The starting design was a 70-residue minibinder that laid two helices against tetratricopeptide repeat domain 9C from Catarrhini.

Target sequence, possibly just one domain of the protein: MEKRLQEAQLYKEEGNQRYREGKYRDAVSRYHRALLQLRGLDPSLPSPLPNLGPQGPALTPEQENILHTTQTDCYNNLAVVK

Starting design: SPALRAAIRQVLRDATRDFRNFARDLLEYAEESGGNNPDEVMQQLRDFGEMNREIALSEIRELIEAAAAQ

Modelled complex:
């Protein structure tokens, strides 16, 4: 869980670097990889089967902020690349 | 168990959505490939697909283990 948050932040920063270099295909790839690492980590999203979801510890408020910020940055940056 | 099957189905649904979104966006922004380098585009699709599958399988394993512990 914590590792996937850290990897997502790393992919997002790599995407930002590729974007600044004008390598938009590479940036898109990195942003999507960041979002993939975050899949299933957000306990606040609706789930049809919450009692069978991941059984790891709940995210701390700091981890939830990191999750939300990373997701938002990736979605915004994907929209800007157009 | 119906609950387990539904949870696995949701993981698979999410993985399919994520791969489809990636492929759509990748193809829209494949300008650097010069339009004539399908090998590089396919390699990006393959790399993302491997990661996507790895994560989905890990999620499914966790669901199966959680159900077996009950």
């Amino acid at each position: 869980m914590e590792k996937r948050l850290q990897e997502a932040q790393l992919y997002k920063e790599e995407g930002n670097q590729r974007y600044r270099e004008g390598k938009y295909r590479d940036a898109v790839s990195r942003y999507h990889r960041a979002l993939l690492q975050l899949r299933g980590l957000d306990p606040s999203l609706p789930s049809p089967l919450p009692n069978l979801g991941p059984q790891g510890p709940a995210l701390t408020p700091e981890q939830e902020n990191i999750l939300h910020t990373t997701q938002t940055d990736c979605y915004n940056n994907l929209a800007v690349v157009k | 168990s119906p609950a387990l099957r539904a949870a696995i189905r949701q993981v698979l649904r999410d993985a399919t959505r994520d791969f489809r979104n990636f492929a759509r966006d990748l193809l829209e922004y494949a300008e650097e490939s010069g339009g004539n380098n399908p090998d590089e585009v396919m390699q990006q699709l393959r790399d993302f697909g491997e990661m996507n599958r790895e994560i989905a399988l890990s999620e499914i394993r966790e669901l199966i283990e959680a159900a077996a512990a009950q």

Every structure and every change in binding here came from computation, not measurement.

On the binder's first helix, Asp18 paired with target Arg39, Phe22 and Asp25 met target His32, and Tyr29 lay among target Arg25, Val28, Val81 and Lys82. On the second, Phe48, Met51, Asn52 and Ile55 gathered around target Leu36, flanked by salt bridges from Glu40 to target Arg25 and from Glu59 to target Arg4 and Arg39.

## Variant 1

In silico, the Ala3Glu/Tyr29Val/Phe48Tyr variant's affinity fell far below that of the start. Binder Ala3 had grazed target Leu49 and Leu52, while both aromatic rings had been well engaged. The variant could not be placed reliably, so contacts could not explain the loss, and no single change could be blamed.

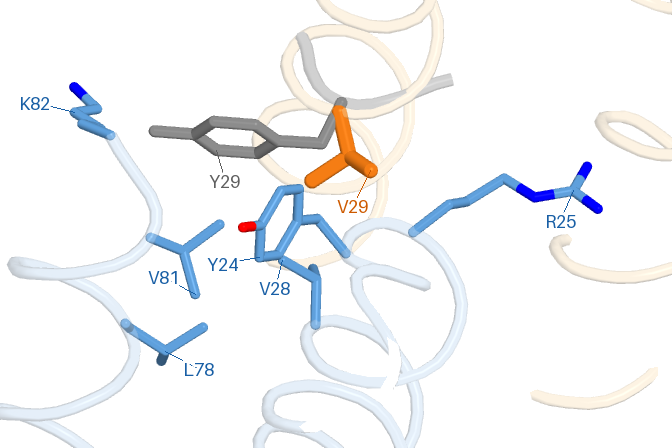
Tyr29Val laid onto the earlier pose, with the old side chain gray, the new one orange, and target residues including Arg25, Val28 and Lys82 blue. Dashes in these pictures mark polar contacts in a single prediction; the discussion ignores those that don't recur across predictions.

## Variant 2

On this prediction, Glu62Gly made binding stronger. Binder Glu62 had only brushed target Pro54, and glycine made no lasting contact. Binder Tyr29 also lost its contact with target Val28 and its hydrogen bond to the target's Lys82 backbone. None of this explained the gain, but the variant became the best design so far.

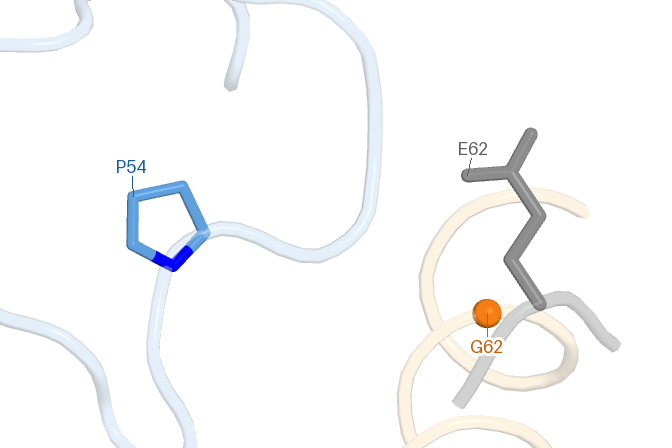
Glu62Gly beside target Pro54.

## Variant 3

In the Asn36Gln/Glu40Tyr/Gln70Tyr variant, predicted recognition of the target was far poorer. Binder Asn36 and Glu40 had held target Arg25 by a hydrogen bond and a salt bridge. Both vanished, and the binder sat differently, with Tyr40 against target Pro50 and Tyr70 free. Releasing Arg25 was a plausible cause, though the changes were not separated.

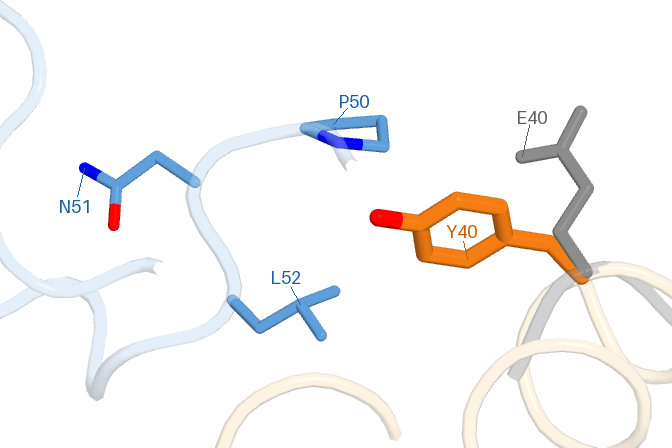
Glu40Tyr near target Pro50, Asn51 and Leu52, with the old binder laid onto the new pose.

## Variant 4

Arg24Leu/Asp25Met/Asn52Leu was evaluated for its effect on binding, and the computed call was strongly unfavorable. Binder Asp25 had bonded to target His32 and Lys82, and binder Asn52 to target Arg39. No dependable arrangement emerged for the variant. Losing those polar groups may have outweighed any relief from removing binder Arg24's positive charge beside target Lys82.

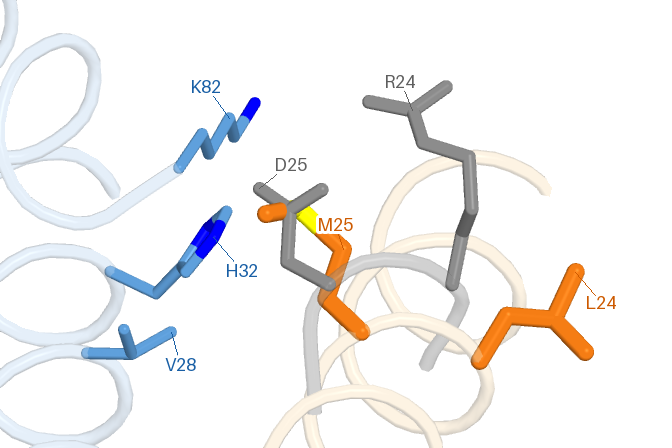
Asp25Met and Arg24Leu with target Val28, His32 and Lys82.

## Variant 5

Judged against the best design so far, Asp18Lys/Met51Ser/Ala66Ile conferred greatly diminished binding in the model. Binder Lys18 put a like charge beside target Arg39, although binder Asp14 took over the salt bridge. Binder Met51 had spanned target Tyr11, Arg33, Leu36 and Gln37, whereas serine scarcely reached Leu36. The charge reversal, the lost bulk or both probably cost more than Ile66 gained against target Leu52.

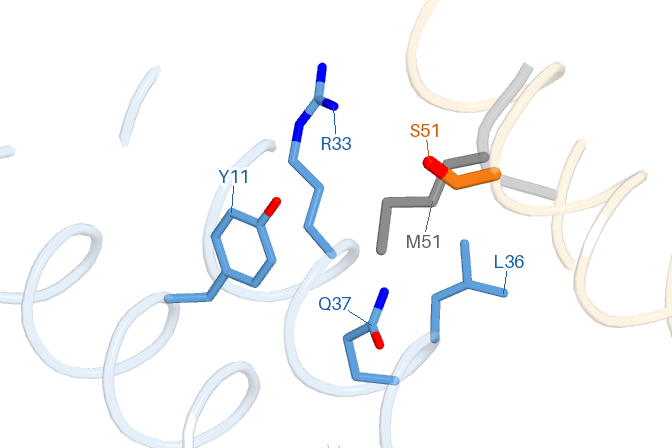
Met51Ser with target Tyr11, Arg33, Leu36 and Gln37.

## Variant 6

In silico, the Phe22Ser/Arg24Thr/Asp25Phe variant's affinity declined steeply relative to the best design so far. Binder Ser22 now hydrogen-bonded to target His32, Phe25 rested on target Val28 and His32, and Thr24 had no partner. The salt bridge to target Lys82 was gone, as was binder Gln44's bond to target Ser29. The ring and the polar group apparently could not simply trade places.

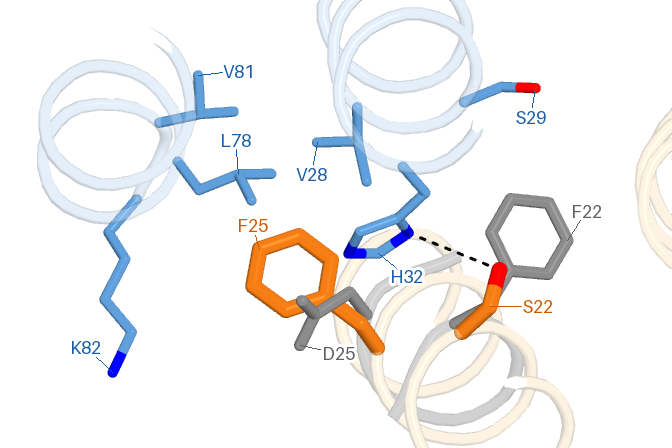
Asp25Phe and Phe22Ser around target Val28, Ser29, His32 and Lys82.

## Variant 7

Asp25Pro was predicted to make binding weaker. Proline gave up the bonds to target His32 and Lys82 and only skimmed target Val28. The binder shifted, and its Glu40 parted from target Arg25. Proline lacks the backbone hydrogen that a helix uses, so distortion may have added to the cost of losing the acid.

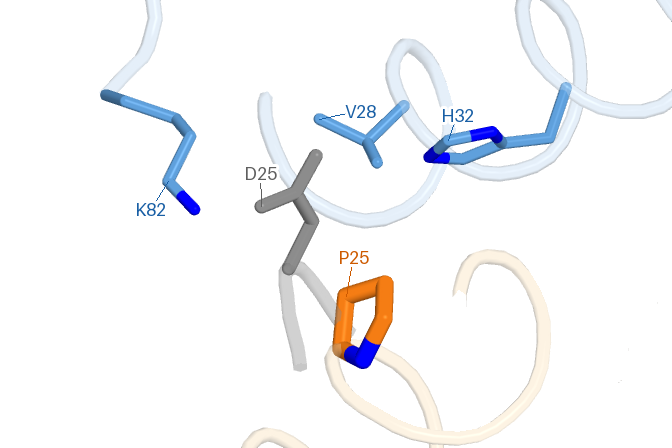
Asp25Pro with target Val28, His32 and Lys82.

## Variant 8

In the Thr16Val/Tyr29Val/Gln44Leu variant, modelled recognition of the target was better, making it the best design so far. Binder Val29 kept contact with target Tyr24 and Arg25 and exchanged Val81 for Val28 and Lys82. Binder Leu44 traded hydrogen bonds to target Asp26 and Ser29 for contact with target Arg25, while position 16 stayed off the interface. A better nonpolar fit may have helped. Tyr29Val had also appeared in variant 1, a reminder that a group's result says little about each member.

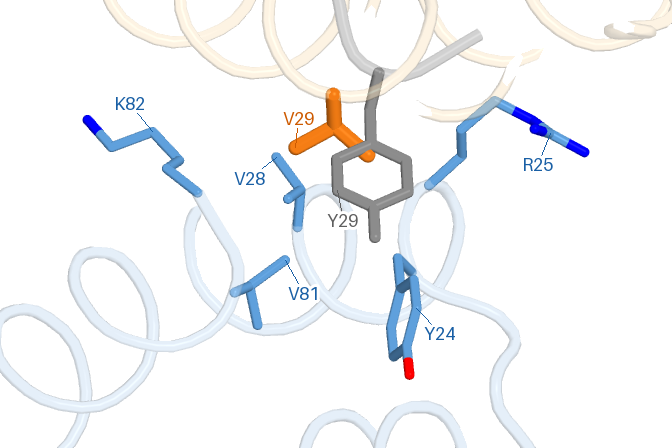
Tyr29Val among target Tyr24, Arg25, Val28, Val81 and Lys82.

## Variant 9

For Val16Thr/Ser33Lys/Leu44Glu, the computed verdict on binding was favorable. Binder Glu44 left target Arg25 for a salt bridge with target Arg33 and a hydrogen bond to target Ser29, despite the like charge of target Asp26 nearby. Where binder Ser33 had hardly reached the target, lysine lay along target Tyr24 and bonded to the backbone of target Val81. Either could have supplied the gain, while the restored Thr16 made no steady contact. All three changes were carried forward.

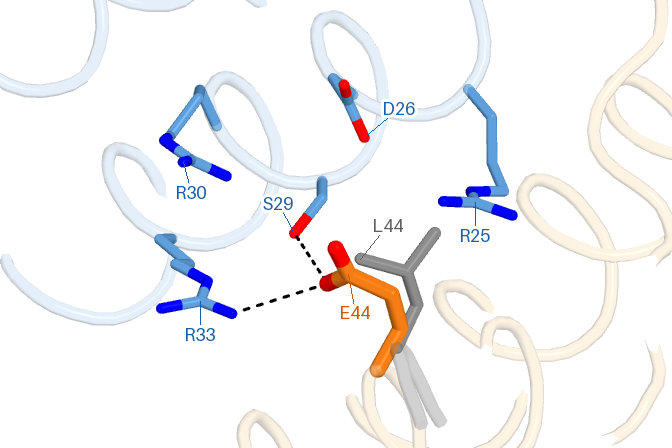
Leu44Glu with target Arg25, Asp26, Ser29 and Arg33.

## Variant 10

Against the best design so far, Asp25Glu conferred essentially no change in predicted binding, and it was not kept. The longer acid retained the hydrogen bond to target His32 but lost the salt bridge to target Lys82, which also ceased to sit near binder Arg24. This suggested that the histidine bond mattered more than the bridge.

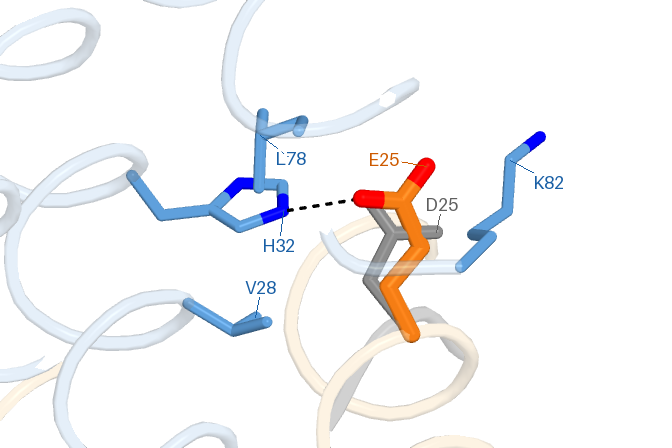
Asp25Glu with target Val28, His32, Leu78 and Lys82.

## Variant 11

In silico, the Phe22Tyr variant's affinity declined. The ring still met target Ser29 and His32 and now reached Val28 too, while binder Ala30 lost touch with target Arg25. The contacts gave no clear explanation, though the added hydroxyl may have been awkward to bury at a site that suited phenylalanine.

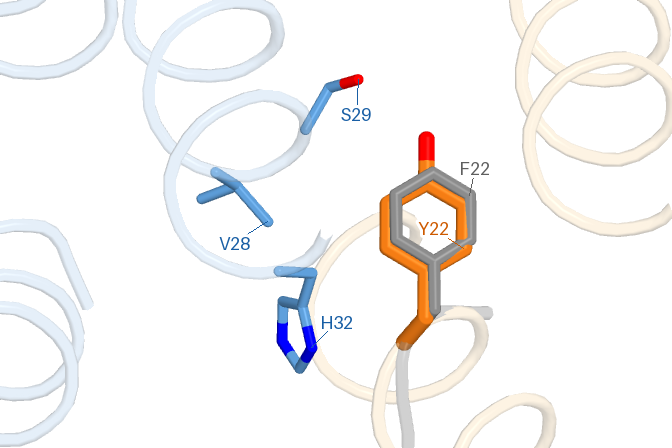
Phe22Tyr with target Val28, Ser29 and His32.

## Variant 12

On this prediction, Ala3Asp/Asp18Trp/Asp25Ile weakened binding. Binder Trp18 covered target Leu35, Leu36 and Arg39 but could not form the old salt bridge, and Ile25 touched target His32 without hydrogen-bonding to it. Binder residue 3 moved from target Leu49 to Leu52. Added hydrophobic surface seemed a poor substitute for paired polar groups.

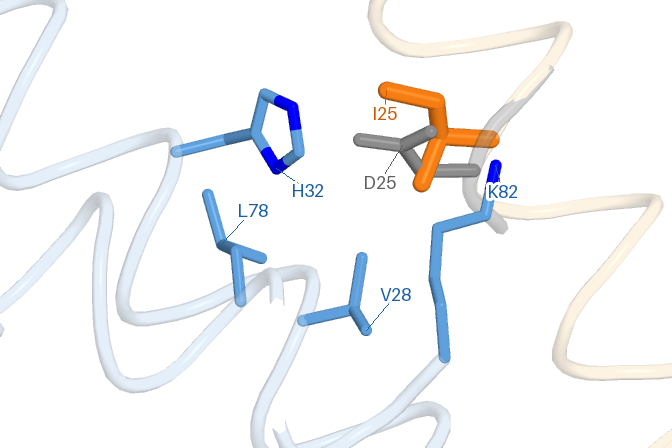
Asp25Ile with target Val28, His32, Leu78 and Lys82.

## Variant 13

In the Ala3Met/Gly34Leu/Gln70Leu variant, computed recognition was poorer. Binder Met3 met target Leu49 as alanine had, Leu34 remained at the fringe of target Arg25, and residue 70 let go of target Leu52. Binder Glu44 also lost its bridge to target Arg33. Replacing a flexible loop glycine might have disturbed the fit, but that change was not tested alone.

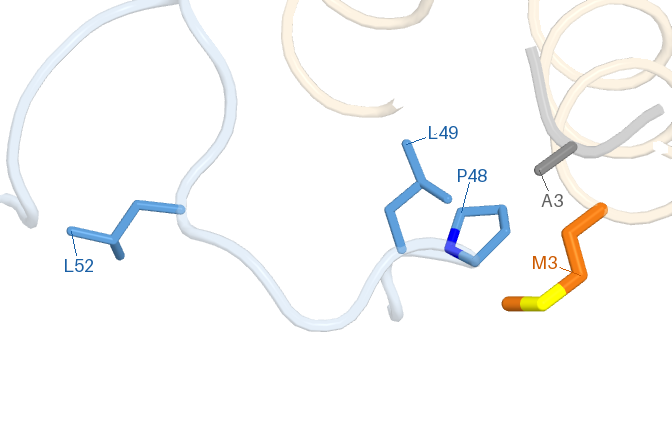
Ala3Met near target Pro48, Leu49 and Leu52.

## Variant 14

Asn21Arg/Ala56Gly/Glu59Phe was evaluated next, and its predicted effect on binding was neutral, so it was set aside. Binder positions 21 and 56 stayed marginal, while Phe59 gave up the salt bridge to target Arg39. That bridge appeared dispensable, perhaps because binder Asp18 already paired with the same arginine.

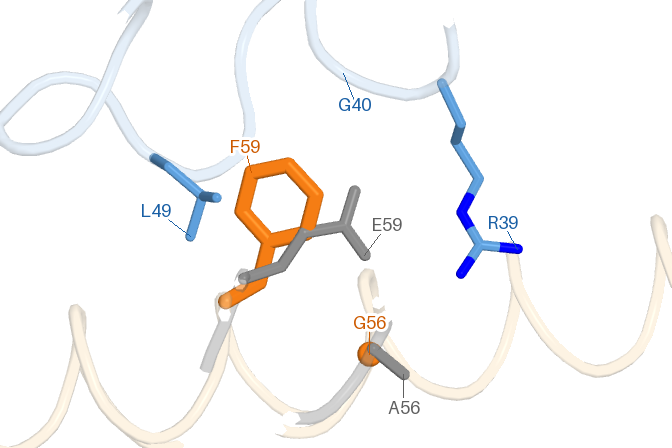
Glu59Phe and Ala56Gly with target Arg39, Gly40 and Leu49.

## Variant 15

Judged against the best design so far, Gly35Glu/Phe48Tyr/Glu59Gln left modelled binding about the same and was not adopted. Binder Glu35 added hydrogen bonds to the backbone of target Tyr24 and Arg25, but binder Lys33 lost its bond to target Val81. Binder Tyr48 kept target His32 and Leu36 while losing Arg33, and Gln59 held target Arg39 by a hydrogen bond instead of a salt bridge. Gains and losses may have cancelled.

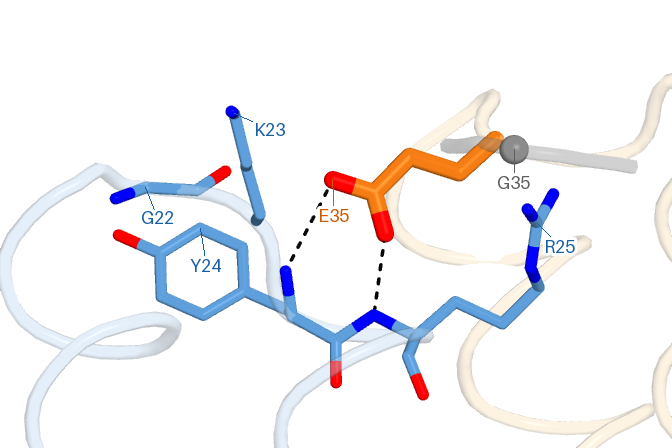
Gly35Glu beside target Gly22, Lys23, Tyr24 and Arg25.

## Variant 16

In silico, the Met51Val variant's affinity was on par with the best design so far, and methionine stayed. Valine gave up target Tyr11, Arg33 and Gln37 but still pressed against Leu36, which serine had hardly managed in variant 5. Covering that leucine seemed to be this position's main job.

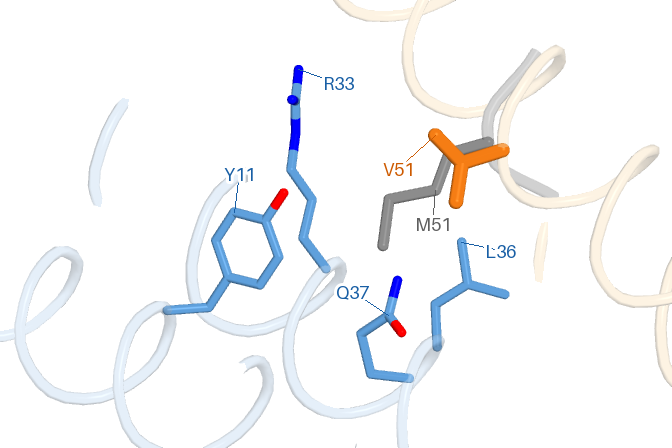
Met51Val with target Tyr11, Arg33, Leu36 and Gln37.

## Variant 17

Phe22Leu/Glu59Arg/Ala66Ile was predicted to make binding weaker. Binder Leu22 kept target His32 but lost Ser29, Arg59 brought a like charge to target Arg39, and Ile66 added target Leu49. Binder Val29 also slipped off target Val28 and Val81. Both the missing ring and the reversed charge were reasonable suspects.

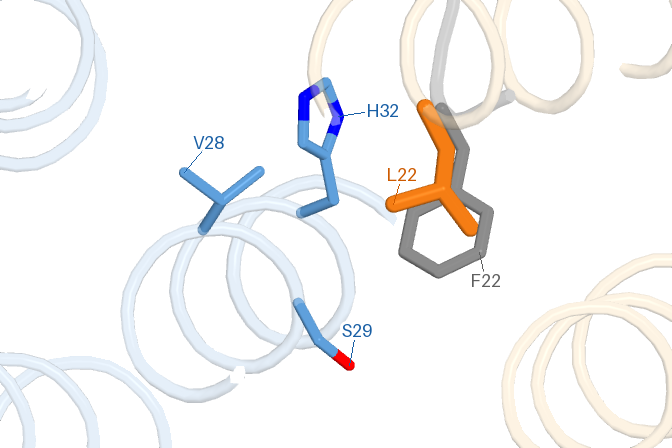
Phe22Leu with target Val28, Ser29 and His32.

## Variant 18

In the Ala7Arg/Ala15Arg/Glu59Arg variant, predicted recognition was intact but no better, so nothing was carried forward. The binder shifted, with Arg7 meeting target Pro54 in place of Leu49 and Arg15 unengaged. Target Arg39 again faced binder Arg59 and lost binder Asn52, but gained a salt bridge from binder Asp14, which may have compensated. This tolerance of Arg59 pointed tentatively to Phe22Leu as the liability in variant 17.

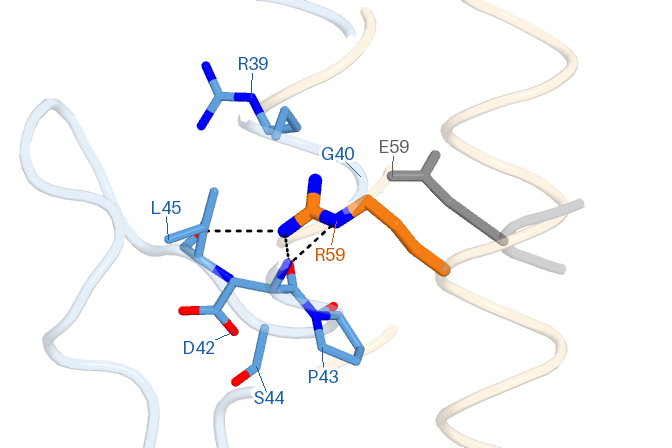
Glu59Arg beside the target loop that includes Arg39, Gly40 and Asp42.

## Variant 19

For Ala66Leu, the computed call on binding was neutral, and alanine was retained. Leucine extended the contact with target Leu52 to Leu49 and Gln55, and binder Leu63 reached target Pro48. Extra contact with this loop apparently added little.

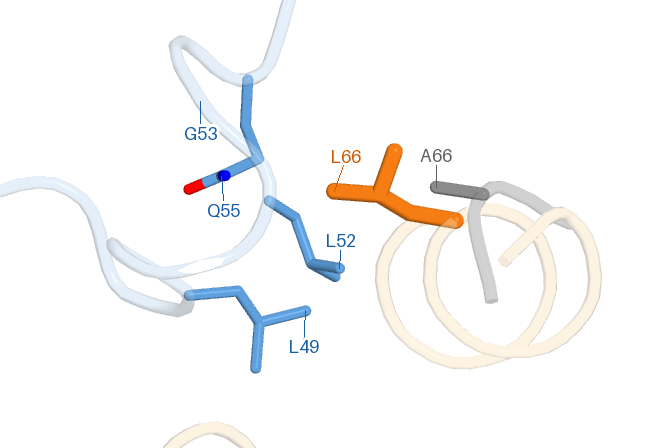
Ala66Leu with target Leu49, Leu52, Gly53 and Gln55.

## What the predictions favored

The best design overall was variant 9, with a confidently modelled interface and far better predicted binding than the start. Its net changes were Tyr29Val/Ser33Lys/Gln44Glu/Glu62Gly.

Final design: SPALRAAIRQVLRDATRDFRNFARDLLEVAEEKGGNNPDEVMQELRDFGEMNREIALSEIRGLIEAAAAQ

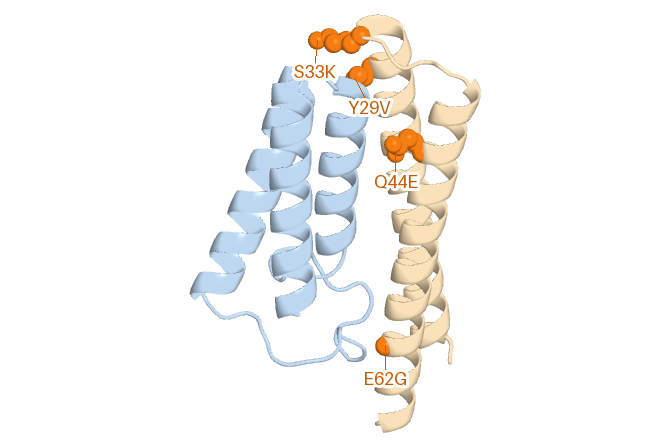
The whole final complex, with the target pale blue, the binder pale orange, and side chains that differ from the start as orange spheres.

The predictions favored a nonpolar center ringed by polar partners. At target His32, they preferred phenylalanine at binder position 22 and a hydrogen-bonding acid, aspartate or glutamate, at 25. Binder Phe48, Met51 and Ile55 covered target Leu36, with valine tolerated at 51 and tyrosine, in one combination, at 48.

Around that center, the favored design answered the target's arginines with acids: binder Asp18, assisted by Asn52, for Arg39, binder Glu40 for Arg25, and binder Glu44 for Arg33. Binder Val29 and Lys33 suited the patch around target Tyr24 and Val81. The evidence for these positions came from grouped changes, whereas Gly62 helped on its own, for no evident reason. Binder position 59 was permissive, and added bulk at 66 brought no predicted gain.

The predictions argued against proline at binder position 25, against replacing Phe22, and against trading the polar partners of target His32 and Arg25, or binder Asp18, for hydrophobic side chains, even where those touched more of the target.